User: This site on a DUF3892 family protein sets exposed hydrophobic side chains on a helix among hydroxyl groups and arginines. How does a minibinder cover the greasy part while satisfying the polar groups around it?

Target: MSKWPDYVITAVRYDGDTIERVRVYEGDGEQLTDRQTRSRTAVMLSLFVQRDYCTAYQDGNGEWRKGADVETVDVDGTTYIRTDGNDIASDDLGELPDF

Starting binder: SEKVPELFVQLLASPDIVEDDMGVVRDAASRVGKLMTSDKMKRKFAKALKKKARALGMDPKALMAMVGKGMDPKVKKEVEKYVAQ

A model of the two together, with the target as the first chain:
Amino acid sequence: MSKWPDYVITAVRYDGDTIERVRVYEGDGEQLTDRQTRSRTAVMLSLFVQRDYCTAYQDGNGEWRKGADVETVDVDGTTYIRTDGNDIASDDLGELPDF
Amino acid sequence: SEKVPELFVQLLASPDIVEDDMGVVRDAASRVGKLMTSDKMKRKFAKALKKKARALGMDPKALMAMVGKGMDPKVKKEVEKYVAQ
Repeated sequence: MSKWPDYVITAVRYDGDTIERVRVYEGDGEQLTDRQTRSRTAVMLSLFVQRDYCTAYQDGNGEWRKGADVETVDVDGTTYIRTDGNDIASDDLGELPDF
Repeated sequence: SEKVPELFVQLLASPDIVEDDMGVVRDAASRVGKLMTSDKMKRKFAKALKKKARALGMDPKALMAMVGKGMDPKVKKEVEKYVAQ
């Protein structure tokens, strides 16, 4: 099946404990295309309408490797964006570069 | 229940949503449109969209045309009517 979900996050900018912006590619089967910048609210909206996201990292050869699935967690009525599923009141996409 | 369309309208209204995010907004509108069953929600969406267009310096009709491309045709037509008001 497809290697990539609908969208793939490759870099993140945080503002304190929450995402400000992410660098995103569109998953197109075996390729990543159409690099974009998305706000936190845009990612939340996209996840809300059931688009699938994962993180990705470049290996030593410059090839993209799939990281972790991106999910939401609710902590005391507030939604956070995380890759580890922990009920912690912060966003956390793991270790991704700045941009 | 119109919980889903109501949340969509709330997120659209966020100042965090900028012009570069309109592809995501269009994608969401196409999926949410057929769930927008009440006239009240269609008016709320139109109001939020007009306010967003003004904040972005865009013509509200042009923004609605862009965002509404994949929307249910009946809902799109009714929202367009309210955007024109």

Reply: In general, it needs close nonpolar packing, plus partners for the polar groups that it takes away from water. Here, structures and outcomes alike are computed, not measured in an assay. Each design is compared with the parent, meaning the best design so far. Residues are the binder's unless assigned to the target.

User: True or false: L7F+D16E+V18I+V25A would boost the binder's affinity.

Reply: False; predicted affinity falls sharply, so the starting binder remains the parent. There, L7 in helix 1 rests against target F48, and loop residue D16 hydrogen-bonds to target S39 and T41. V18 and V25 only graze target R21 and L45, respectively. A bulkier ring or longer acid might disturb this fit, but the variant cannot be placed reliably, and no single replacement can be blamed.

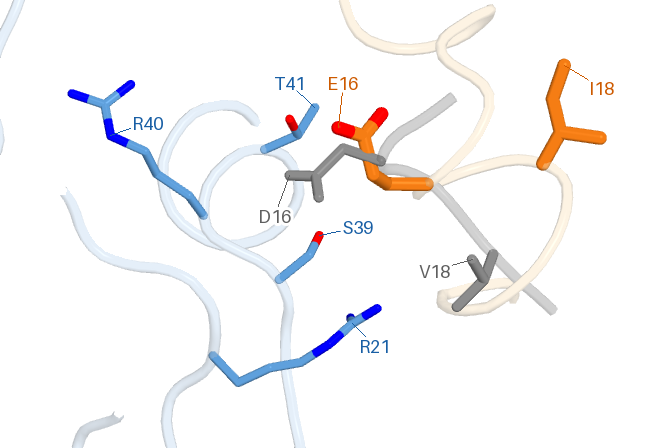
D16E and V18I are shown near target R21, S39 and T41, with old side chains gray, new ones orange and target residues blue. The close-ups each come from a single predicted structure, whose polar contacts are dashed; the description keeps to bonds found in a majority of the models.

User: Characterise the binding outcome of V24I.

Reply: Impaired binding is predicted, and the parent stays. V24 in helix 2 nestles against target R38, A42 and S46. Isoleucine keeps those contacts and also reaches target Y7, so its extra carbon may be crowding a spot that valine already fills.

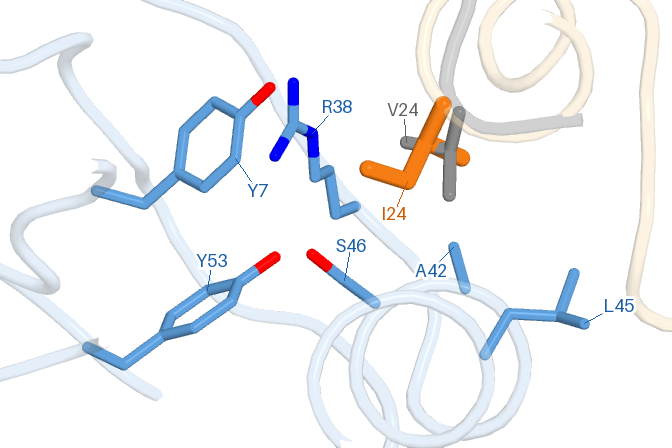
V24I is shown with target Y7, R38, A42 and S46.

User: Would K3M+V18T+E19P+K69E hurt the binder's grip?

Reply: No, the predicted grip improves greatly, and this becomes the parent. Positions 3, 19 and 69, in helices 1, 2 and 4, make no lasting target contact before or after. Loop position 18 still just brushes target R21, while D16 loses its packing against target T41. These contacts do not explain the gain. Proline might steady the start of helix 2, but its contribution is not isolated.

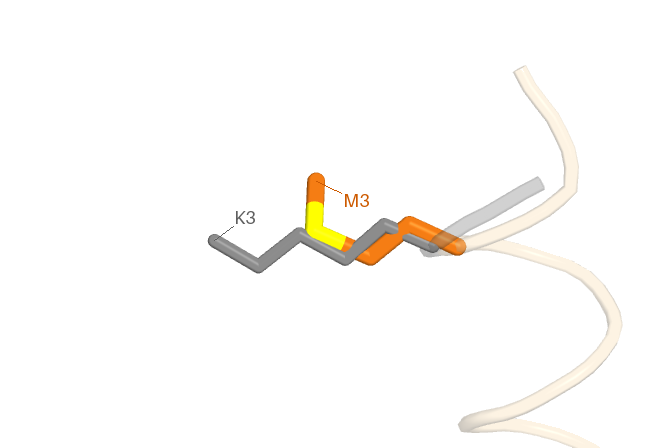
K3M is shown, with no target residue close enough to draw.

User: True or false: M41Q would raise affinity.

Reply: False; computed affinity goes down, and M41 stays. Neither side chain at this helix 3 position holds onto the target. Elsewhere, L11 gains packing with target F48 and D16 with target T41, which leaves the decline unexplained.

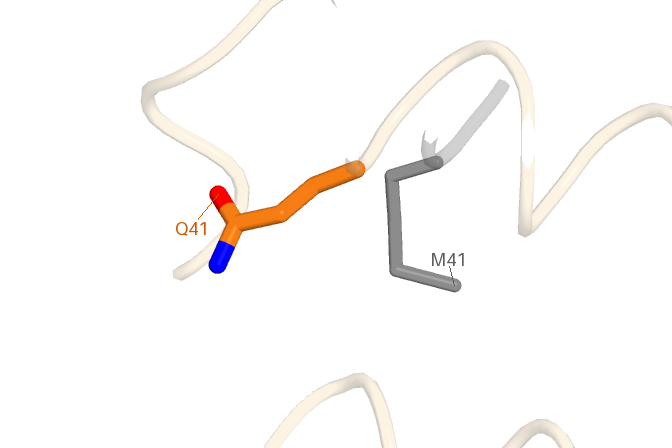
M41Q is shown without any nearby target residue.

User: How would you characterise binding with V4I+F8M+D21T+R31I?

Reply: Severely impaired in the prediction, so none is kept. In the parent, V4 and F8 of helix 1 meet target F48 and L45, respectively. On helix 2, D21 hydrogen-bonds to target S39, and R31 to the backbone of target V49. The replacements alter packing and polar groups together, and with no dependable pose their effects cannot be separated.

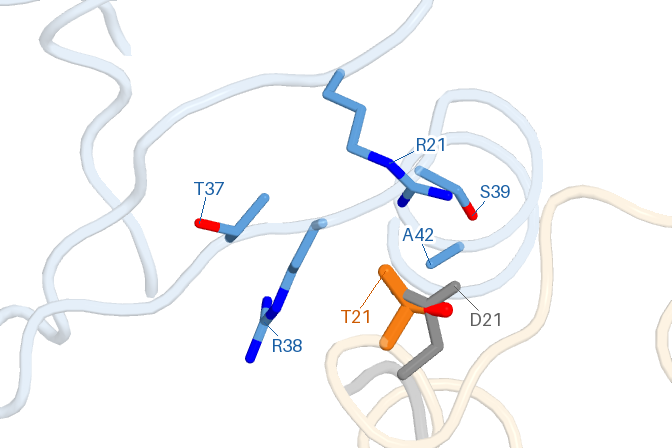
D21T is shown near target R21, S39 and A42, with the variant laid onto the parent's pose.

User: Would D27E hurt the grip?

Reply: Yes, it is expected to weaken binding, and D27 stays. This helix 2 aspartate forms a salt bridge with target R51. Glutamate preserves the bridge, packs against that arginine and adds a hydrogen bond to target Y7. Ordering the longer, more flexible side chain may cost more than those contacts return.

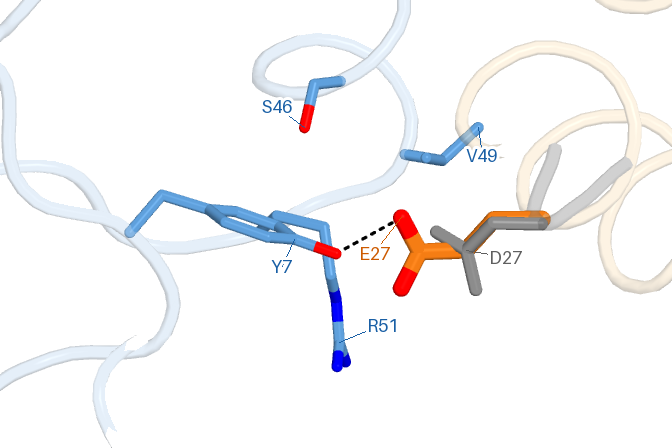
D27E is shown with target Y7, S46, V49 and R51.

User: True or false: K44A would boost affinity.

Reply: True, predicted affinity goes up, and K44A joins the parent. Neither residue at this helix 3 position engages the target steadily, so contacts offer no explanation. Alanine favors helices and may support the binder's fold.

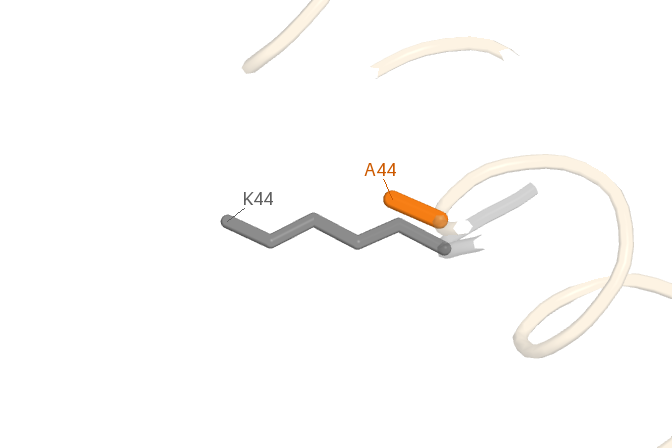
K44A is shown, with no target residue in drawing range.

User: Characterise the outcome of L35S.

Reply: Modelled binding is impaired, so L35 stays. This helix 2 position has no stable target contact with either residue. Exchanging leucine for a small polar side chain could weaken the helix or its internal packing.

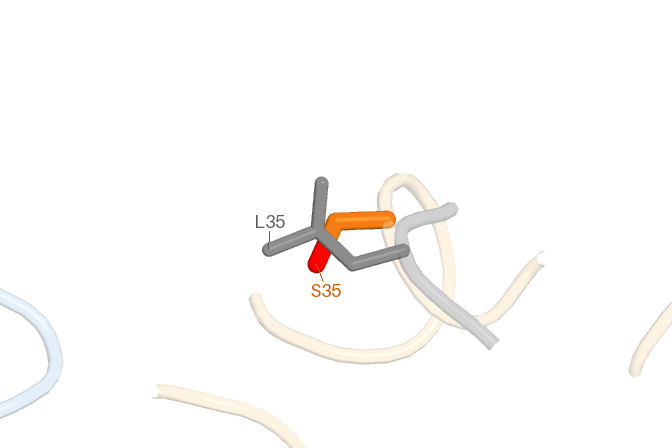
L35S is shown without target residues, as none is near.

User: Would K52E loosen the binder's hold?

Reply: Yes, predicted binding weakens greatly, and the parent stands. Position 52 in helix 3 has no steady target partner either way, yet the interface changes. D16 loses its hydrogen bonds to target T41, and M3 loses a contact it has in this parent with target V49. L11 gains packing with target M44 and F48, and L12 with target L45. The charge reversal seems to act indirectly, with the new packing failing to compensate.

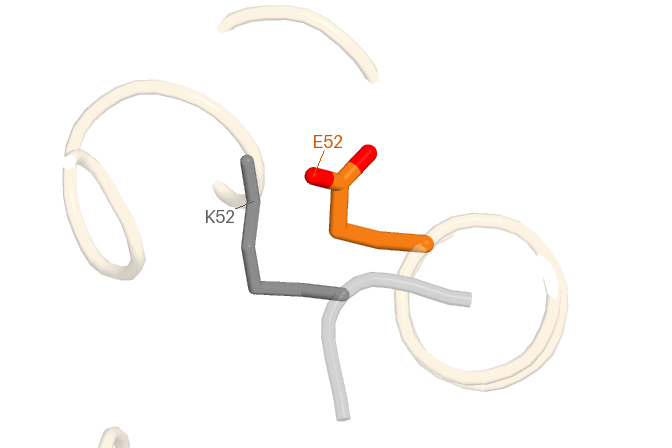
K52E is shown with the old binder laid onto the new pose and no target residue nearby.

User: True or false: R26L would increase affinity.

Reply: False; computed affinity drops steeply, and R26 stays. Neither residue at this helix 2 position keeps contact with the target, though nearby V24 loses its packing against target L45. That hardly explains so large a drop.

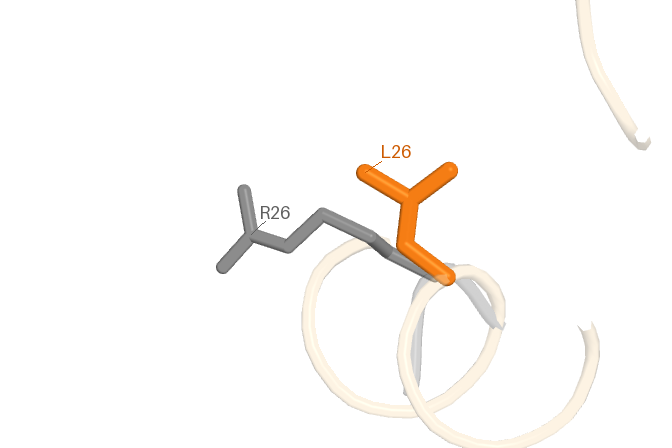
R26L is shown, with no target residue near enough to include.

User: What is the binding outcome of R31E?

Reply: Strongly impaired binding is predicted, so R31 stays. The arginine lies against target V49 and R51 and donates a hydrogen bond to the backbone of target V49. Glutamate keeps the packing and turns a like-charge pairing with target R51 into a salt bridge, but cannot donate that bond. M3 also loses target V49, and V24 loses target L45. The backbone bond may matter more here than complementary charge.

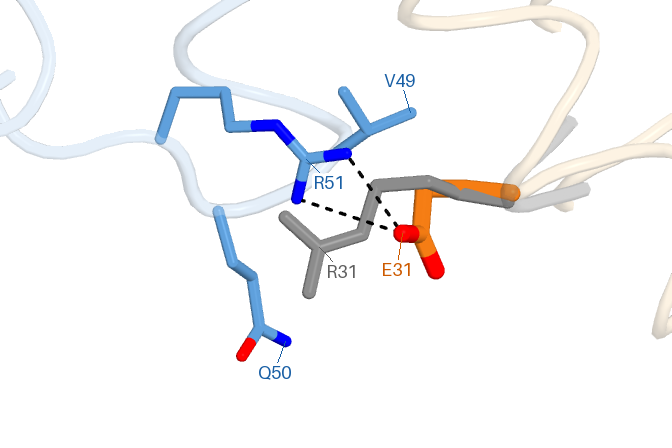
R31E is shown with target V49, Q50 and R51.

User: Would D21T alone hurt the grip?

Reply: Yes, modelled binding weakens drastically, and D21 is retained. Aspartate hydrogen-bonds to both the backbone and side chain of target S39 and touches target A42. With threonine, no trustworthy pose emerges. Its shorter, neutral side chain probably cannot reproduce the carboxylate's anchoring.

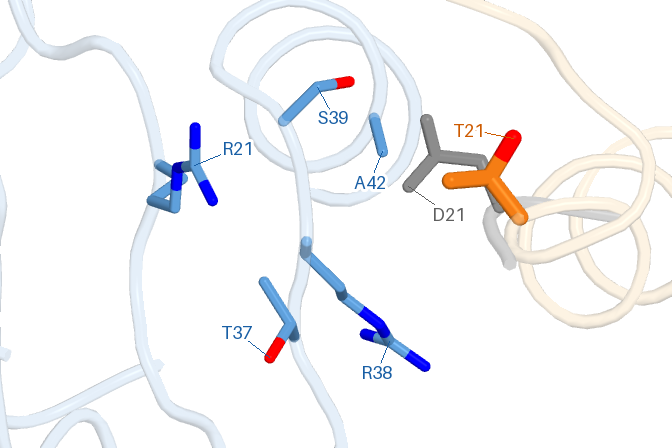
D21T is shown with target R21, T37, R38, S39 and A42.

User: True or false: M3E+V24I+R31K+S38D would boost affinity.

Reply: False; predicted affinity falls a long way, and the parent is unchanged. E3 gives up methionine's contact with target V49, and I24 loses target L45. K31 retains the charge and packing but lacks the backbone bond to target V49. Loop position 38 remains without a steady partner, while D16 loses its bond to the backbone of target T41. Any of these losses could contribute.

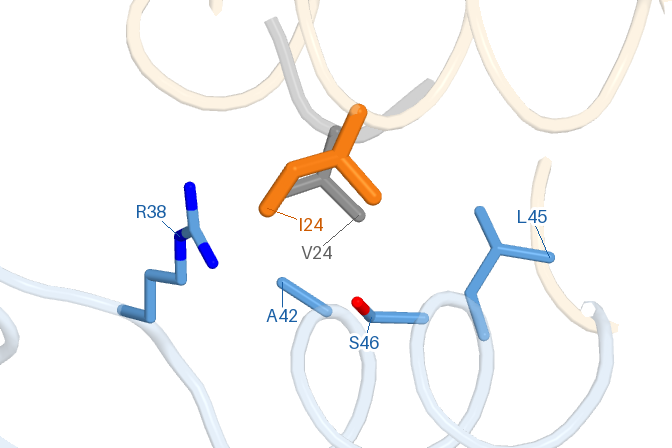
V24I is shown with target R38, A42, L45 and S46.

User: Characterise the binding outcome of G23A.

Reply: Improved binding is predicted, and this becomes the parent. Neither residue makes a lasting target contact, but alanine may stiffen helix 2 between D21 and V24. Contacts rearrange elsewhere: V4 gains target F48 and V49, and L7 gains target M44. Meanwhile M3 leaves target V49, L11 leaves target L45, and S14 loses a hydrogen bond to target T41.

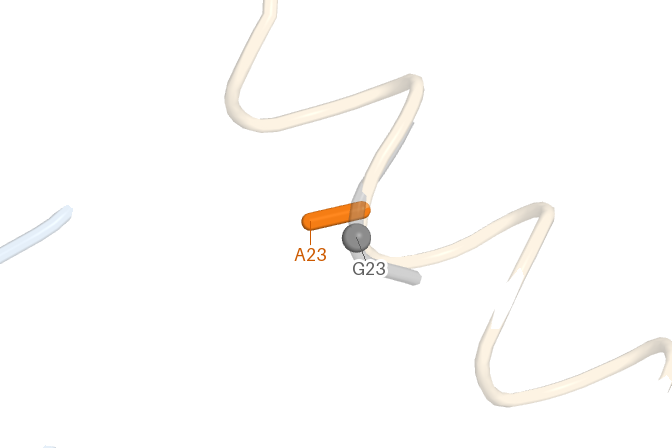
G23A is shown without any target residue close by.

User: Would F8R weaken the grip?

Reply: Yes, severely in the prediction, so F8 stays. Its ring lies against target L45, whereas the arginine variant has no reliable placement. A charged group is probably a poor partner for this hydrophobic surface.

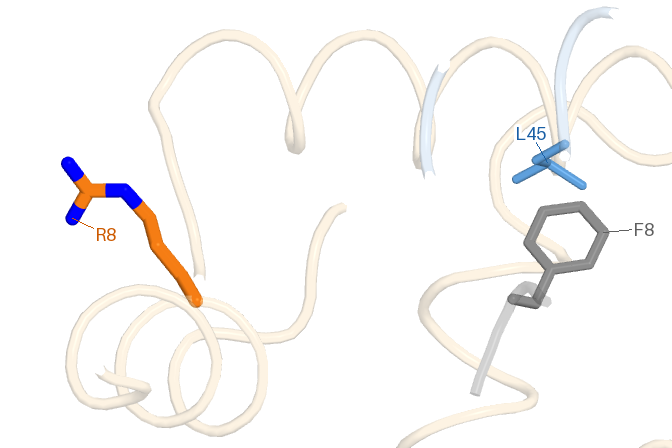
F8R is shown beside target L45, with the variant laid onto the parent's pose.

User: True or false: Q10A+D20F+V24I+R31K would raise affinity.

Reply: False; expected affinity drops sharply, and none carries forward. In the parent, Q10 in helix 1 touches target T41. D20 in helix 2 meets target Q36 and hydrogen-bonds to the backbone of target T37, which a phenylalanine side chain cannot do. V24 contacts target R38 and A42, and R31 bonds to target V49. The variant's pose is too uncertain to show which interactions survive.

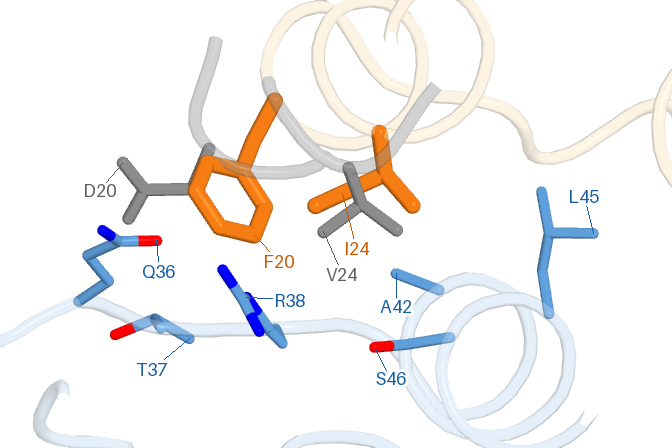
V24I and D20F are shown with target Q36, T37, R38 and A42.

User: How does D27E fare on the current parent?

Reply: Predicted binding is greatly impaired, and D27 stays. Glutamate again keeps the bridge to target R51, packs against it and bonds to target Y7, but now the binder shifts. V4 loses target F48 and V49, and L7 loses target M44. M3 and L11 gain target L45, and L11 also gains target F48. The extra reach may push the binder out of its preferred position.

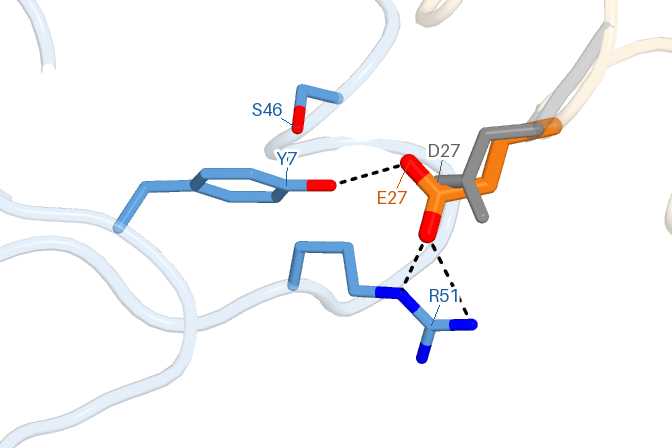
D27E is shown with target Y7, S46 and R51.

User: Would F8S hurt the binder's grip?

Reply: Yes, computed binding weakens greatly, and F8 is kept. Serine only skims target L45, where phenylalanine packs. V4 and V24 gain contact with that leucine, and D21 with target A42, without making up the loss. Together with F8R, this suggests that position 8 needs both bulk and nonpolar character.

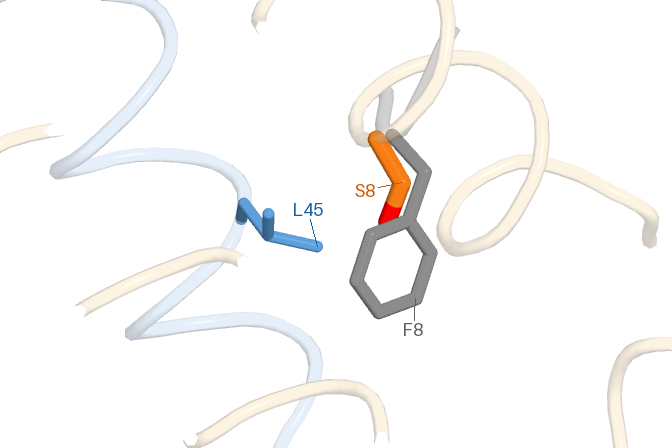
F8S is shown beside target L45.

User: Which design is best overall?

Reply: The one carrying K3M+V18T+E19P+G23A+K44A+K69E. It is predicted to bind far better than the start, with a confidently modelled interface.

Its sequence: SEMVPELFVQLLASPDITPDDMAVVRDAASRVGKLMTSDKMKRAFAKALKKKARALGMDPKALMAMVGEGMDPKVKKEVEKYVAQ

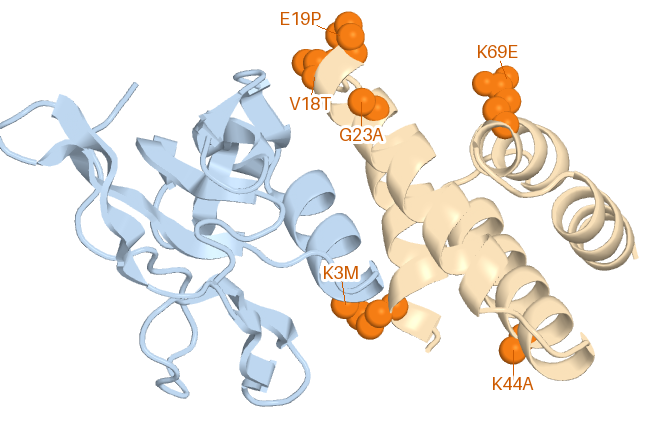
The whole final complex is shown with the target pale blue, the binder pale orange and side chains that differ from the start as orange spheres.

User: What does this target want from a binder?

Reply: The predictions favor a nonpolar face over the target helix. M3, V4, L7, F8 and A28 cover the patch formed by target M44, L45, F48 and V49, with a large hydrophobic residue preferred at position 8. L11 covers target T41 and A42, and valine suits position 24 better than isoleucine.

Around that face, they favor polar groups of the proper reach. D21 bonds to target S39 and pairs with target R21, D27 bridges to target R51, and R31 donates to the backbone of target V49. Q10, D16 and D20 add contacts, though none is tested alone. Away from the interface, alanine is favored at positions 23 and 44, perhaps for helix stability.

The predictions argue against lengthening D27, putting threonine at 21, making position 8 small or charged, or reversing R31 merely to gain a salt bridge. They also favor keeping R26, L35, M41 and K52, whose tested replacements lower predicted affinity even though these residues make no steady contact with the target.